The target is a DUF306 domain-containing protein from Neoroseomonas.

Target sequence: MPLSRRSAMLACLALTAAPAAFAQAPSNLSGHWRTDAIGAARLPATPHPDITFGAEGRAYGSSGCSRFMGGFTLDGAALRFDPIAGTRMACEPPAMEVEQRFLDALAAVRGWRLEGPALLLTDGTGATVLRLLRAEAG

Starting nanobody, numbered sequentially along the chain: QVKLEESGGGLVQAGGSLRLSCAASGRTFSFEIVGWFRQTPGKERELVAAIYWGNGSTHYADSVKGRFTISRDNAKSTVYLQMNSLKPEDTAVYYCAAIVEDDESAYWGPGTQVTVSS

Backbone model:
Amino acid sequence: MPLSRRSAMLACLALTAAPAAFAQAPSNLSGHWRTDAIGAARLPATPHPDITFGAEGRAYGSSGCSRFMGGFTLDGAALRFDPIAGTRMACEPPAMEVEQRFLDALAAVRGWRLEGPALLLTDGTGATVLRLLRAEAG
Amino acid sequence: QVKLEESGGGLVQAGGSLRLSCAASGRTFSFEIVGWFRQTPGKERELVAAIYWGNGSTHYADSVKGRFTISRDNAKSTVYLQMNSLKPEDTAVYYCAAIVEDDESAYWGPGTQVTVSS
């Protein structure tokens, strides 16, 4: 087994291998999702925070009345949001409370799974902290 | 459409300084927030600093407080990250990102490499 072949293979793999979590999310996770529940509680009619999982581990959305951007890391079913940058909009009380609950839940996310049409984001104990449905275009 | 482009990265010795720039171009619009993120291979992306366009207030990660300063120019198109007292652990690709008014998307630059040698 020649060492030069294994060295060449490692160099080629290093040149072509971007981290999968850096390059893209799986197709069944990527895209635009609107929050249906935070923890066990369904949301009022408005606001419904949303998340778009974009390319290269980049996410953005609305947390209520504020907007946010940042990164996320995936490793199989493990999911974690990096610290985010968000606007500081002042809002009427139900929106401000929804926003705070959403941001707290987002920070607690450690995993994800699908259950029918729903995306469930789970904390480190496996408890659902966010339940989302795909957002329709338009 | 908005395009962001970082510049000013490079190789610098520990204790040195670099100034990163993030230039925005494309359609005229108002920023809401501009931030600098960094990524080291195998690590999570870290929010380094952010500047809120409305009142000019800033936010910094604990790891860079007192060493890095985010600022904007008065023309509304460029954000800077002054990085002083650089350490090897600051080595990363630095990305500029922005949220703009009347647009649901966030915009990201392609990144600029900063390498701090010991």
């Amino acid at each position: 087994m020649p060492l030069s072949r294994r060295s060449a293979m490692l160099a080629c793999l290093a040149l072509t291998a971007a981290p999968a979590a850096f390059a893209q999310a799986p197709s069944n996770l990527s895209g635009h999702w609107r929050t249906d529940a935070i923890g066990a509680a369904r949301l009022p009619a408005t606001p419904h925070p949303d998340i778009t999982f974009g390319a290269e581990g980049r996410a953005y959305g609305s947390s209520g009345c504020s907007r946010f951007m940042g990164g996320f890391t995936l490793d199989g079913a493990a999911l974690r949001f990096d610290p985010i940058a968000g606007t500081r909009m002042a809002c009427e009380p139900p929106a401000m409370e929804v926003e705070q609950r959403f941001l707290d839940a987002l920070a607690a996310v450690r995993g994800w799974r699908l259950e029918g049409p729903a995306l469930l984001l789970t904390d480190g104990t496996g408890a659902t902290v966010l339940r989302l449905l795909r957002a329709e275009a338009g | 459409q908005v395009k962001l482009e970082e510049s000013g990265g490079g190789l610098v010795q520990a204790g040195g300084s670099l100034r990163l720039s993030c230039a925005a171009s494309g359609r005229t619009f108002s920023f809401e927030i501009v931030g600098w993120f960094r990524q080291t291979p195998g690590k999570e992306r870290e929010l380094v600093a952010a500047i809120y366009w409305g009142n000019g207030s800033t936010h910094y990660a604990d790891s860079v407080k007192g060493r890095f300063t985010i600022s904007r120019d008065n023309a509304k198109s460029t954000v800077y990250l002054q990085m002083n007292s650089l350490k090897p652990e600051d080595t990363a690709v630095y990305y500029c990102a922005a949220i703009v008014e009347d647009d649901e998307s966030a915009y990201w630059g392609p990144g600029t490499q900063v390498t701090v040698s010991s």

All structures and binding outcomes here are computed predictions, and none has been measured.

## Variant 1

Q: In the starting binder, A97 and A106 rest against target M69, and A106 also meets Y60. S105 hydrogen-bonds through its backbone to target R67, while S57 has no steady partner. What does S57G+A97R+S105D+A106T do?

A: Predicted affinity is far lower, and no reliable pose emerges. A long, positive side chain at 97 may suit this arginine-bearing surface poorly, though any of the edits could contribute.

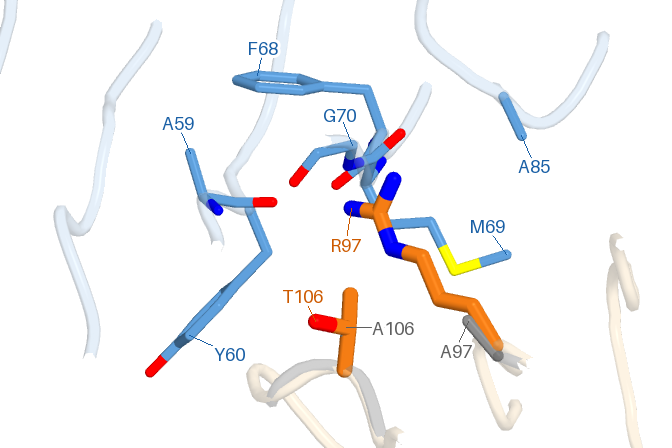
A97R and A106T are laid onto the earlier pose near target Y60, F68 and M69, with old side chains gray, new ones orange and target residues blue. Throughout, dashed lines are the polar contacts of just the one model drawn; only those that persist from model to model count as bonds in the text.

## Variant 2

Q: Binder I33, in CDR1, lies against target A85, G86 and T87, and I99, in CDR3, against R67, F68 and M69. How does I33L+I99L fare?

A: Predicted affinity is higher, making this the best design so far. Both leucines keep the old contacts, and L33 also reaches target M69. Leucine branches farther from the backbone than isoleucine, which may improve the fit at either site.

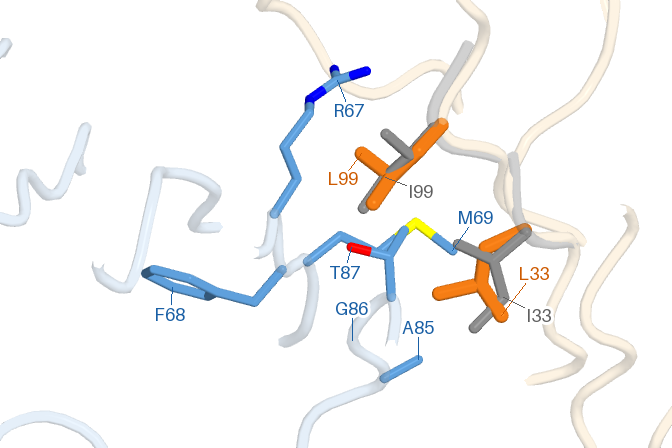
I99L and I33L are shown with target R67 to M69 and A85 to T87.

## Variant 3

Q: Binder H59, in CDR2, has no steady contact, and S105 makes a backbone bond to target R67. What follows from H59F+S105D?

A: Predicted affinity is about the same, so the edits are not kept. F59 settles against target P83, I84 and A85, a natural nonpolar match, but D105 loses the R67 bond and only grazes Y60. The pose shifts, drawing binder L33 off target A85 and G86 and onto F68. Gains and losses may cancel.

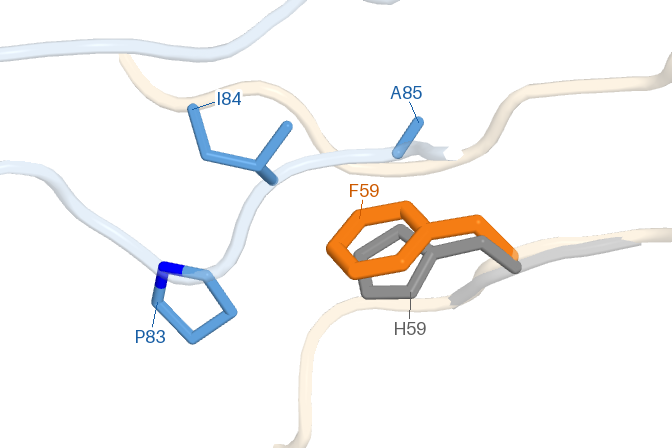
H59F is shown by target P83, I84 and A85, with the old binder laid onto the new pose.

## Variant 4

Q: Binder E32 forms a salt bridge with target R67, V34 and G35 brush M69, and A106 sits against Y60 and M69. What happens with E32K+V34T+G35S+A106S?

A: The variant has much lower predicted affinity and no dependable pose. Lysine at 32 would replace attraction to target R67 with repulsion, and the other edits add polar groups near M69. Either could be responsible.

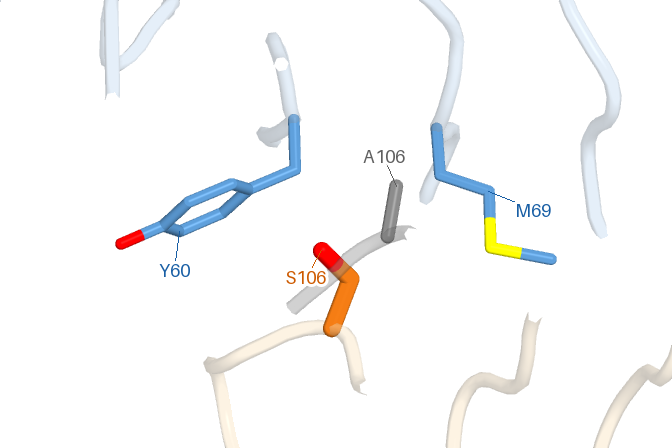
A106S is shown beside target Y60 and M69.

## Variant 5

Q: Binder E32 pairs with target R67, the backbones of D103 and S105 bond to that same arginine, and A98 lightly touches M69. Where does E32K+A98V+D103N+S105A lead?

A: It leads to far lower predicted affinity, with no trustworthy pose. E32K is shared with variant 4, which strengthens the suspicion of a charge clash with target R67 without isolating it.

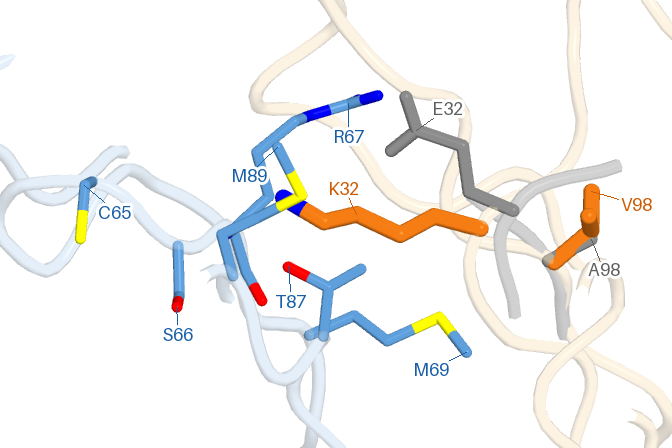
E32K and A98V are laid onto the earlier pose near target R67, M69 and T87.

## Variant 6

Q: Binder Y52 lies on target T87 and R88, hydrogen-bonding to R88 and the G86 backbone. A97 contacts target M69, V34 skims it, and L99 covers R67 to M69. What comes of V34Y+Y52F+A97D+L99Y?

A: Predicted affinity is sharply lower. In a shifted pose, Y34 has no steady partner, F52 meets target T87 and M89 without hydrogen bonds, and D97 forms a salt bridge with R58. Y99 contacts target Y60 and bonds to R67 but leaves F68 and M69. Losing that nonpolar packing may outweigh the new polar contacts.

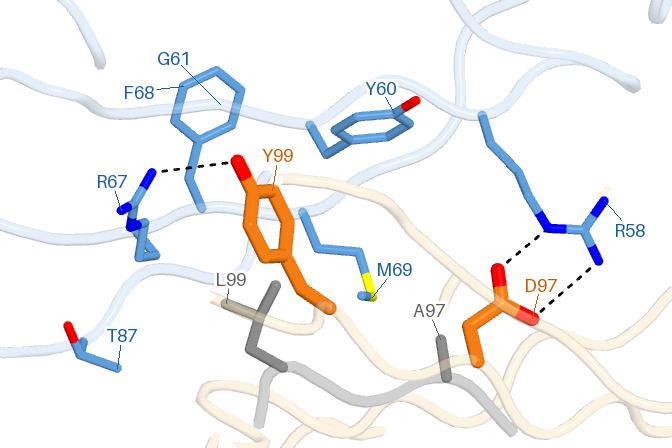
L99Y and A97D are shown among target R58, Y60, R67, F68 and M69.

## Variant 7

Q: Binder Y52 bonds to target G86 and R88, S105 bonds to R67, A106 touches Y60 and M69, and H59 has no regular partner. What is the effect of Y52P+H59F+S105D+A106M?

A: Higher predicted affinity makes this the best design so far. The pose shifts: P52 rests on target T87, F59 on P83 and A85, and D105 just reaches Y60. M106 spans target R58, Y60 and M69, as a long, flexible, nonpolar side chain can. Since H59F+S105D alone changed little, the gain probably depends on Y52P, A106M or both.

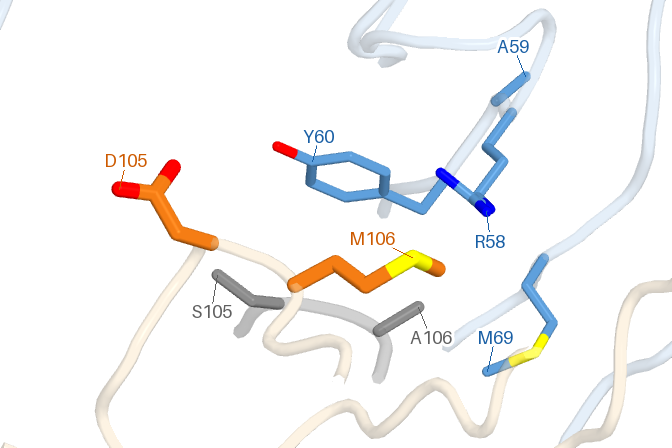
A106M and S105D are shown near target R58, Y60 and M69.

## Variant 8

Q: Binder P52 now sits on target T87 and F59 on P83 and A85. L99 covers target Y60 and R67 to M69, and M106 covers R58, Y60 and M69. How does P52A+F59H+L99N+M106Q compare?

A: Its predicted affinity is far lower. A52 keeps target T87, and H59 keeps only A85. N99 bonds to the target's F68 backbone, while Q106 touches Y60 and makes a backbone bond to R58. Both lose target M69, suggesting that hydrogen bonds are a poor substitute for nonpolar packing here.

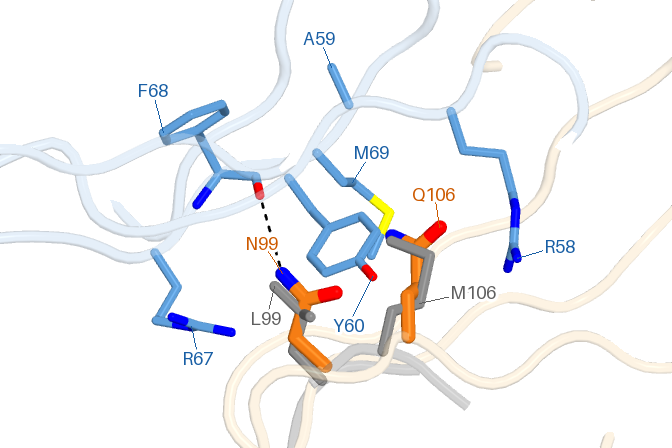
L99N and M106Q are shown with target R58, Y60, R67, F68 and M69.

## Variant 9

Q: Binder P52 contacts target T87, and F59 contacts P83 and A85. V34 brushes target M69, and E104 brushes H32, R34, Y60 and R67. What does V34M+P52Y+F59H+E104P bring?

A: Predicted affinity is lower. M34 finds no steady contact, H59 keeps the same partners, and P104 gains a backbone bond to target R67. Y52 lies on target M89 instead of T87, and binder L33 loses G86 and T87, so a looser hold on that loop may explain the decline.

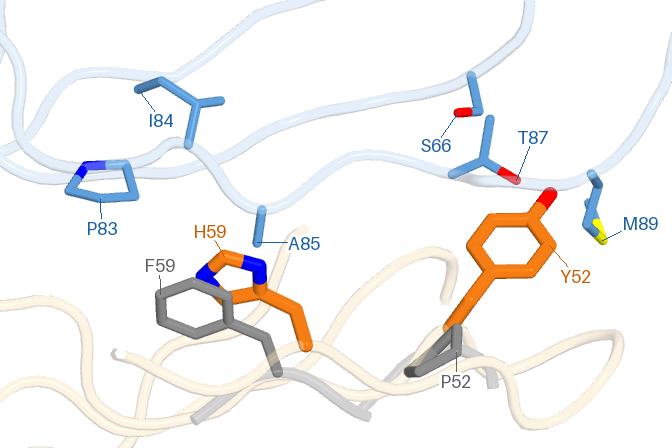
F59H and P52Y are shown near target P83, A85, T87 and M89.

## Variant 10

Q: Binder V34 and D105 have only glancing contacts, with target M69 and Y60 respectively. P52 meets target T87, and M106 spans R58, Y60 and M69. What results from V34M+P52T+D105Y+M106F?

A: The result is much lower predicted affinity. M34 and T52 keep the old contacts, Y105 has no steady one, and F106 retains target Y60 and M69 but loses R58. Binder F37 also loses target M69. A rigid ring at 106 may fit less well than methionine, though these modest changes hardly explain so large a drop.

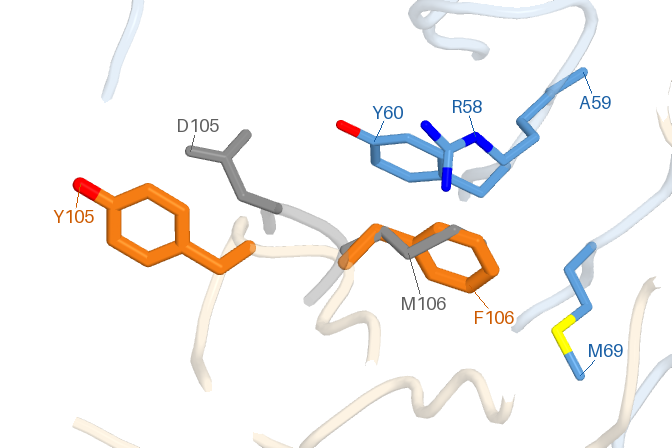
M106F and D105Y are shown by target R58, Y60 and M69.

## Variant 11

Q: Target R67 holds binder E32 by a salt bridge and V100 by a backbone bond. Binder A98 grazes target M69, and D105 grazes Y60. How does E32R+A98N+V100S+D105P do?

A: Predicted affinity falls far lower. R32 and S100 only skim target R67, N98 has no steady contact, and P105 still grazes Y60. Binder D103 loses its bond to target R67 too. The likely cost is the unravelling of contacts around that arginine, again with a positive residue at 32.

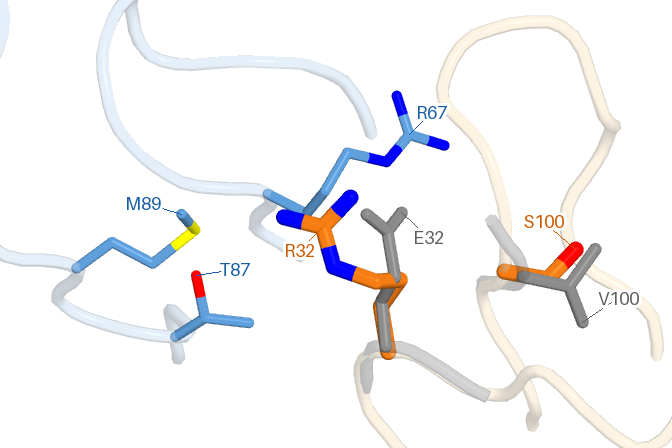
E32R and V100S are shown near target R67, T87 and M89.

## Variant 12

Q: Binder E32 pairs with target R67, and L33 lies across F68, M69, G86 and T87. G56 lightly touches target T87, as E104 does H32, R34, Y60 and R67. What about E32T+L33S+G56A+E104D?

A: Predicted affinity is far lower, and the pose is uncertain. Threonine cannot make the salt bridge, and serine offers little of leucine's nonpolar surface, so CDR1 probably loses much of its grip.

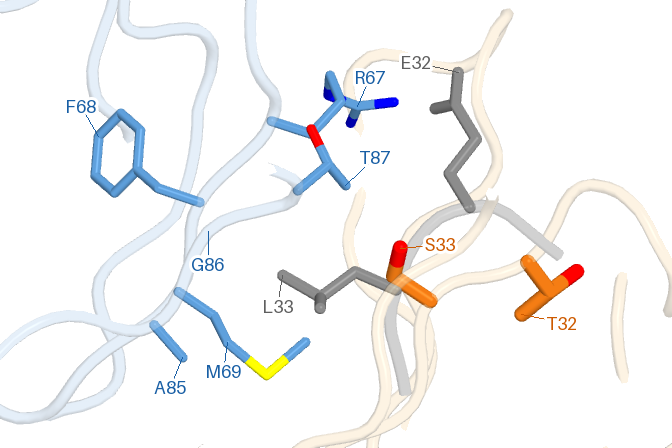
L33S and E32T are laid onto the earlier pose by target R67 to M69 and A85 to T87.

## Variant 13

Q: Binder G54 and S57 lack steady contacts, A97 now only brushes target M69, and D103 makes a backbone bond to R67. What does G54S+S57N+A97D+D103K change?

A: Predicted affinity rises higher, and this becomes the best design so far. D97 forms a salt bridge with target R58, N57 lies against R88, and S54 grazes M89. K103 keeps the backbone bond, which needs no particular side chain. Binder N55 gains a bond to the target's T87 backbone, while V100 loses its bond to R67.

The charge pair and the added CDR2 contacts plausibly both help. A97D made the same bridge in variant 6, so that bridge alone does not ensure a gain.

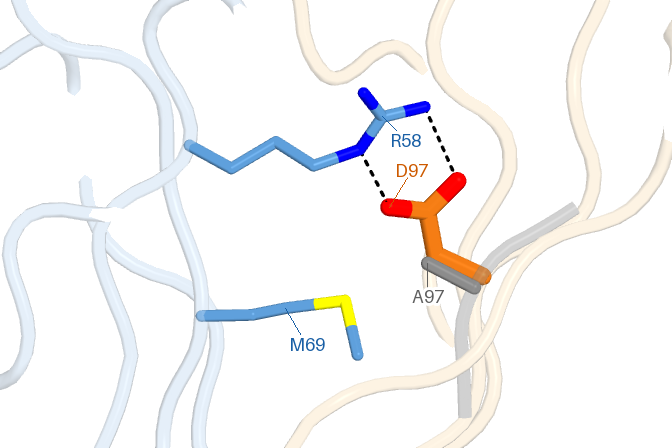
A97D is shown with target R58 and M69.

## Variant 14

Q: Binder L33 covers target F68, M69, G86 and T87, and V34 skims M69. N57 contacts target R88, and M106 contacts R58, Y60 and M69. What follows from L33V+V34E+N57Q+M106Q?

A: No convincing pose forms, and predicted affinity is much lower. A shorter side chain at 33, a charge at 34 and an amide at 106 could each weaken the nonpolar packing around target M69.

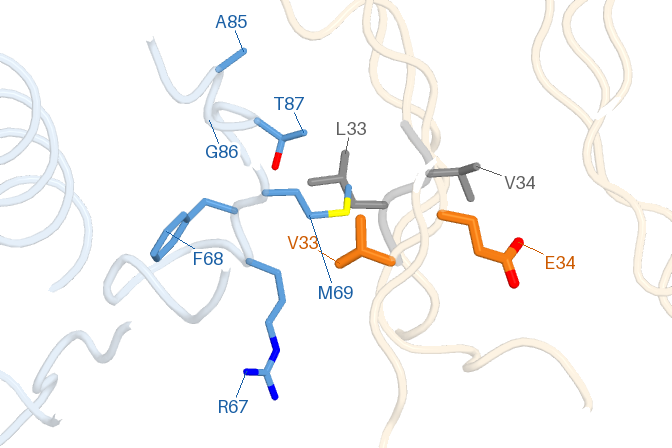
L33V and V34E are shown near target F68, M69, G86 and T87.

## Variant 15

Q: Binder L33 joins target F68 and M69 to the G86 and T87 loop. N57 meets target R88, K103 bonds to R67, and D105 grazes Y60. How does L33P+N57D+K103R+D105E fare?

A: Predicted affinity is again far lower, without a reliable pose. Proline at 33 is a plausible cause, since it has less reach than leucine and constrains the CDR1 backbone, but it is not tested alone.

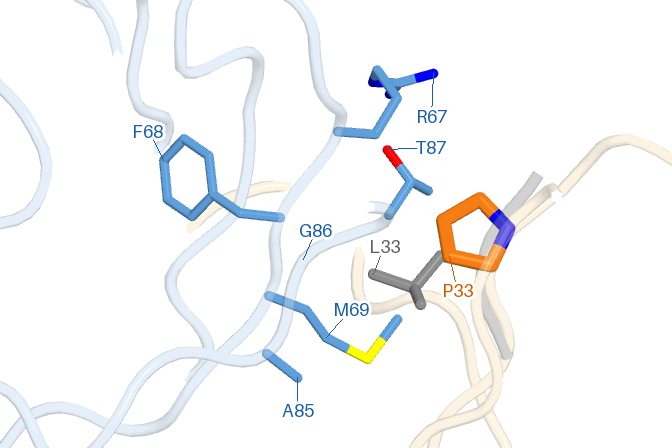
L33P is laid onto the earlier pose beside target F68, M69, G86 and T87.

## Variant 16

Q: Binder L33 and L99 share target F68 and M69, while A50 brushes A85 and S54 brushes M89. What happens with L33K+A50S+S54E+L99A?

A: This variant has far lower predicted affinity and no credible pose. Putting a charge at 33 and shortening 99 probably strips nonpolar cover from target F68 and M69.

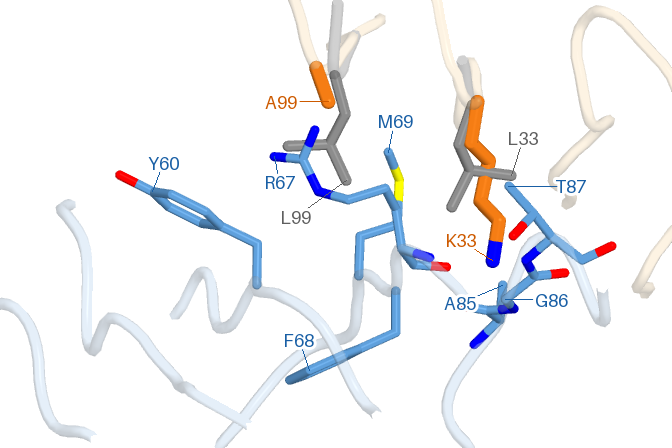
L33K and L99A are laid onto the earlier pose near target Y60, R67 to M69 and T87.

## Variant 17

Q: Binder L99 lies on target Y60 and R67 to M69, and E104 now makes a backbone bond to R67. P52 rests on target T87, and A50 grazes A85. Where does A50I+P52S+L99E+E104L lead?

A: Predicted affinity ends up much lower, with the pose unresolved. Although target R67 is close, glutamate at 99 would also face F68 and M69, where burying a charge is probably costly. The other edits may add to the loss.

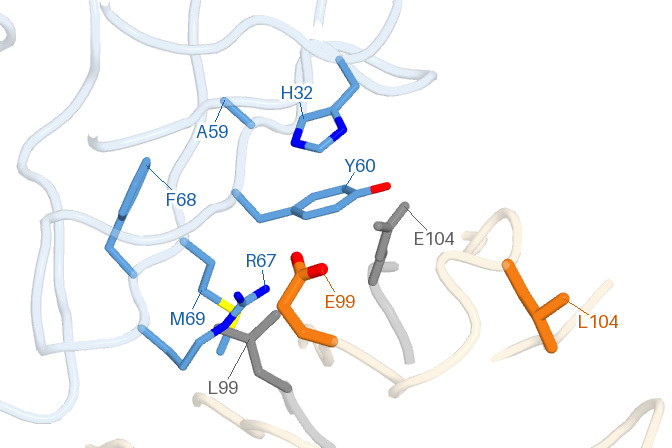
L99E and E104L are shown among target H32, Y60 and R67 to M69.

## Variant 18

Q: Binder P52 rests on target T87, and N55 hydrogen-bonds to that residue's backbone. What is the effect of P52L+N55D?

A: Predicted affinity is sharply lower. L52 still touches target T87, but D55 has no steady contact, and the pose shifts, taking binder L33 off target F68. Aspartate lacks asparagine's hydrogen-bond donor, and replacing proline may reshape CDR2; the two effects cannot be separated.

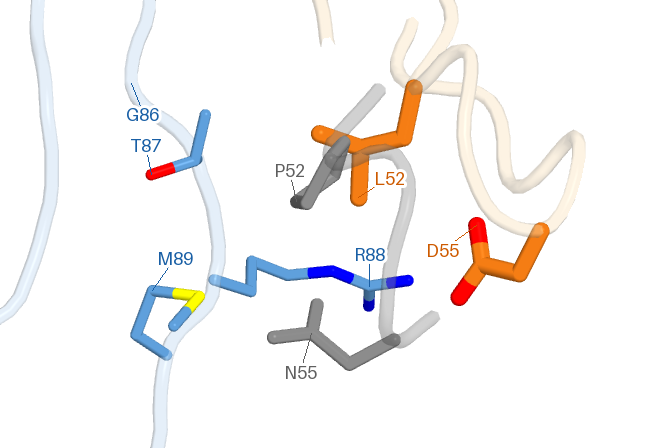
P52L and N55D are shown beside target G86 to M89.

## What the target wants from a binder

Variant 13 is the best overall, with far higher predicted affinity than the start and a confidently modelled interface. It combines I33L+I99L, Y52P+H59F+S105D+A106M and G54S+S57N+A97D+D103K.

Final sequence: QVKLEESGGGLVQAGGSLRLSCAASGRTFSFELVGWFRQTPGKERELVAAIPWSNGNTFYADSVKGRFTISRDNAKSTVYLQMNSLKPEDTAVYYCDALVEDKEDMYWGPGTQVTVSS

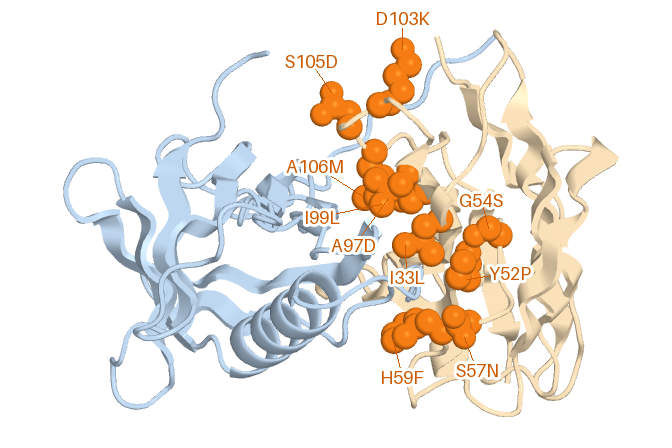
The whole final complex is shown with the target pale blue, the binder pale orange and side chains that differ from the start as orange spheres.

The predictions favor nonpolar, aliphatic side chains around target M69: leucine at binder positions 33 and 99 and methionine at 106, which together also cover target Y60, F68 and T87. They favor acids beside this patch, with binder E32 facing target R67 and D97 facing R58. Binder positions 103 and 104 hold target R67 through their backbones.

Along the target loop from P83 to R88, the favored design places a compact P52 on T87, N55 at the T87 backbone and N57 on R88. Binder F59 covers target P83 to A85, though its own benefit is unproven. The unedited framework completes the interface, with binder F37 on target G70, L47 on M69 and A85, R45 paired with E56, and W108 on A55 and R58.

Most edits were tested in groups, so the cautions are inferences. The predictions weigh against a positive charge at binder 32 or 97, small or polar residues at 33 and 99, polar residues or a rigid ring at 106, and disturbing P52 and N55 together. Above all, they disfavor trading the packing around target M69 for extra hydrogen bonds.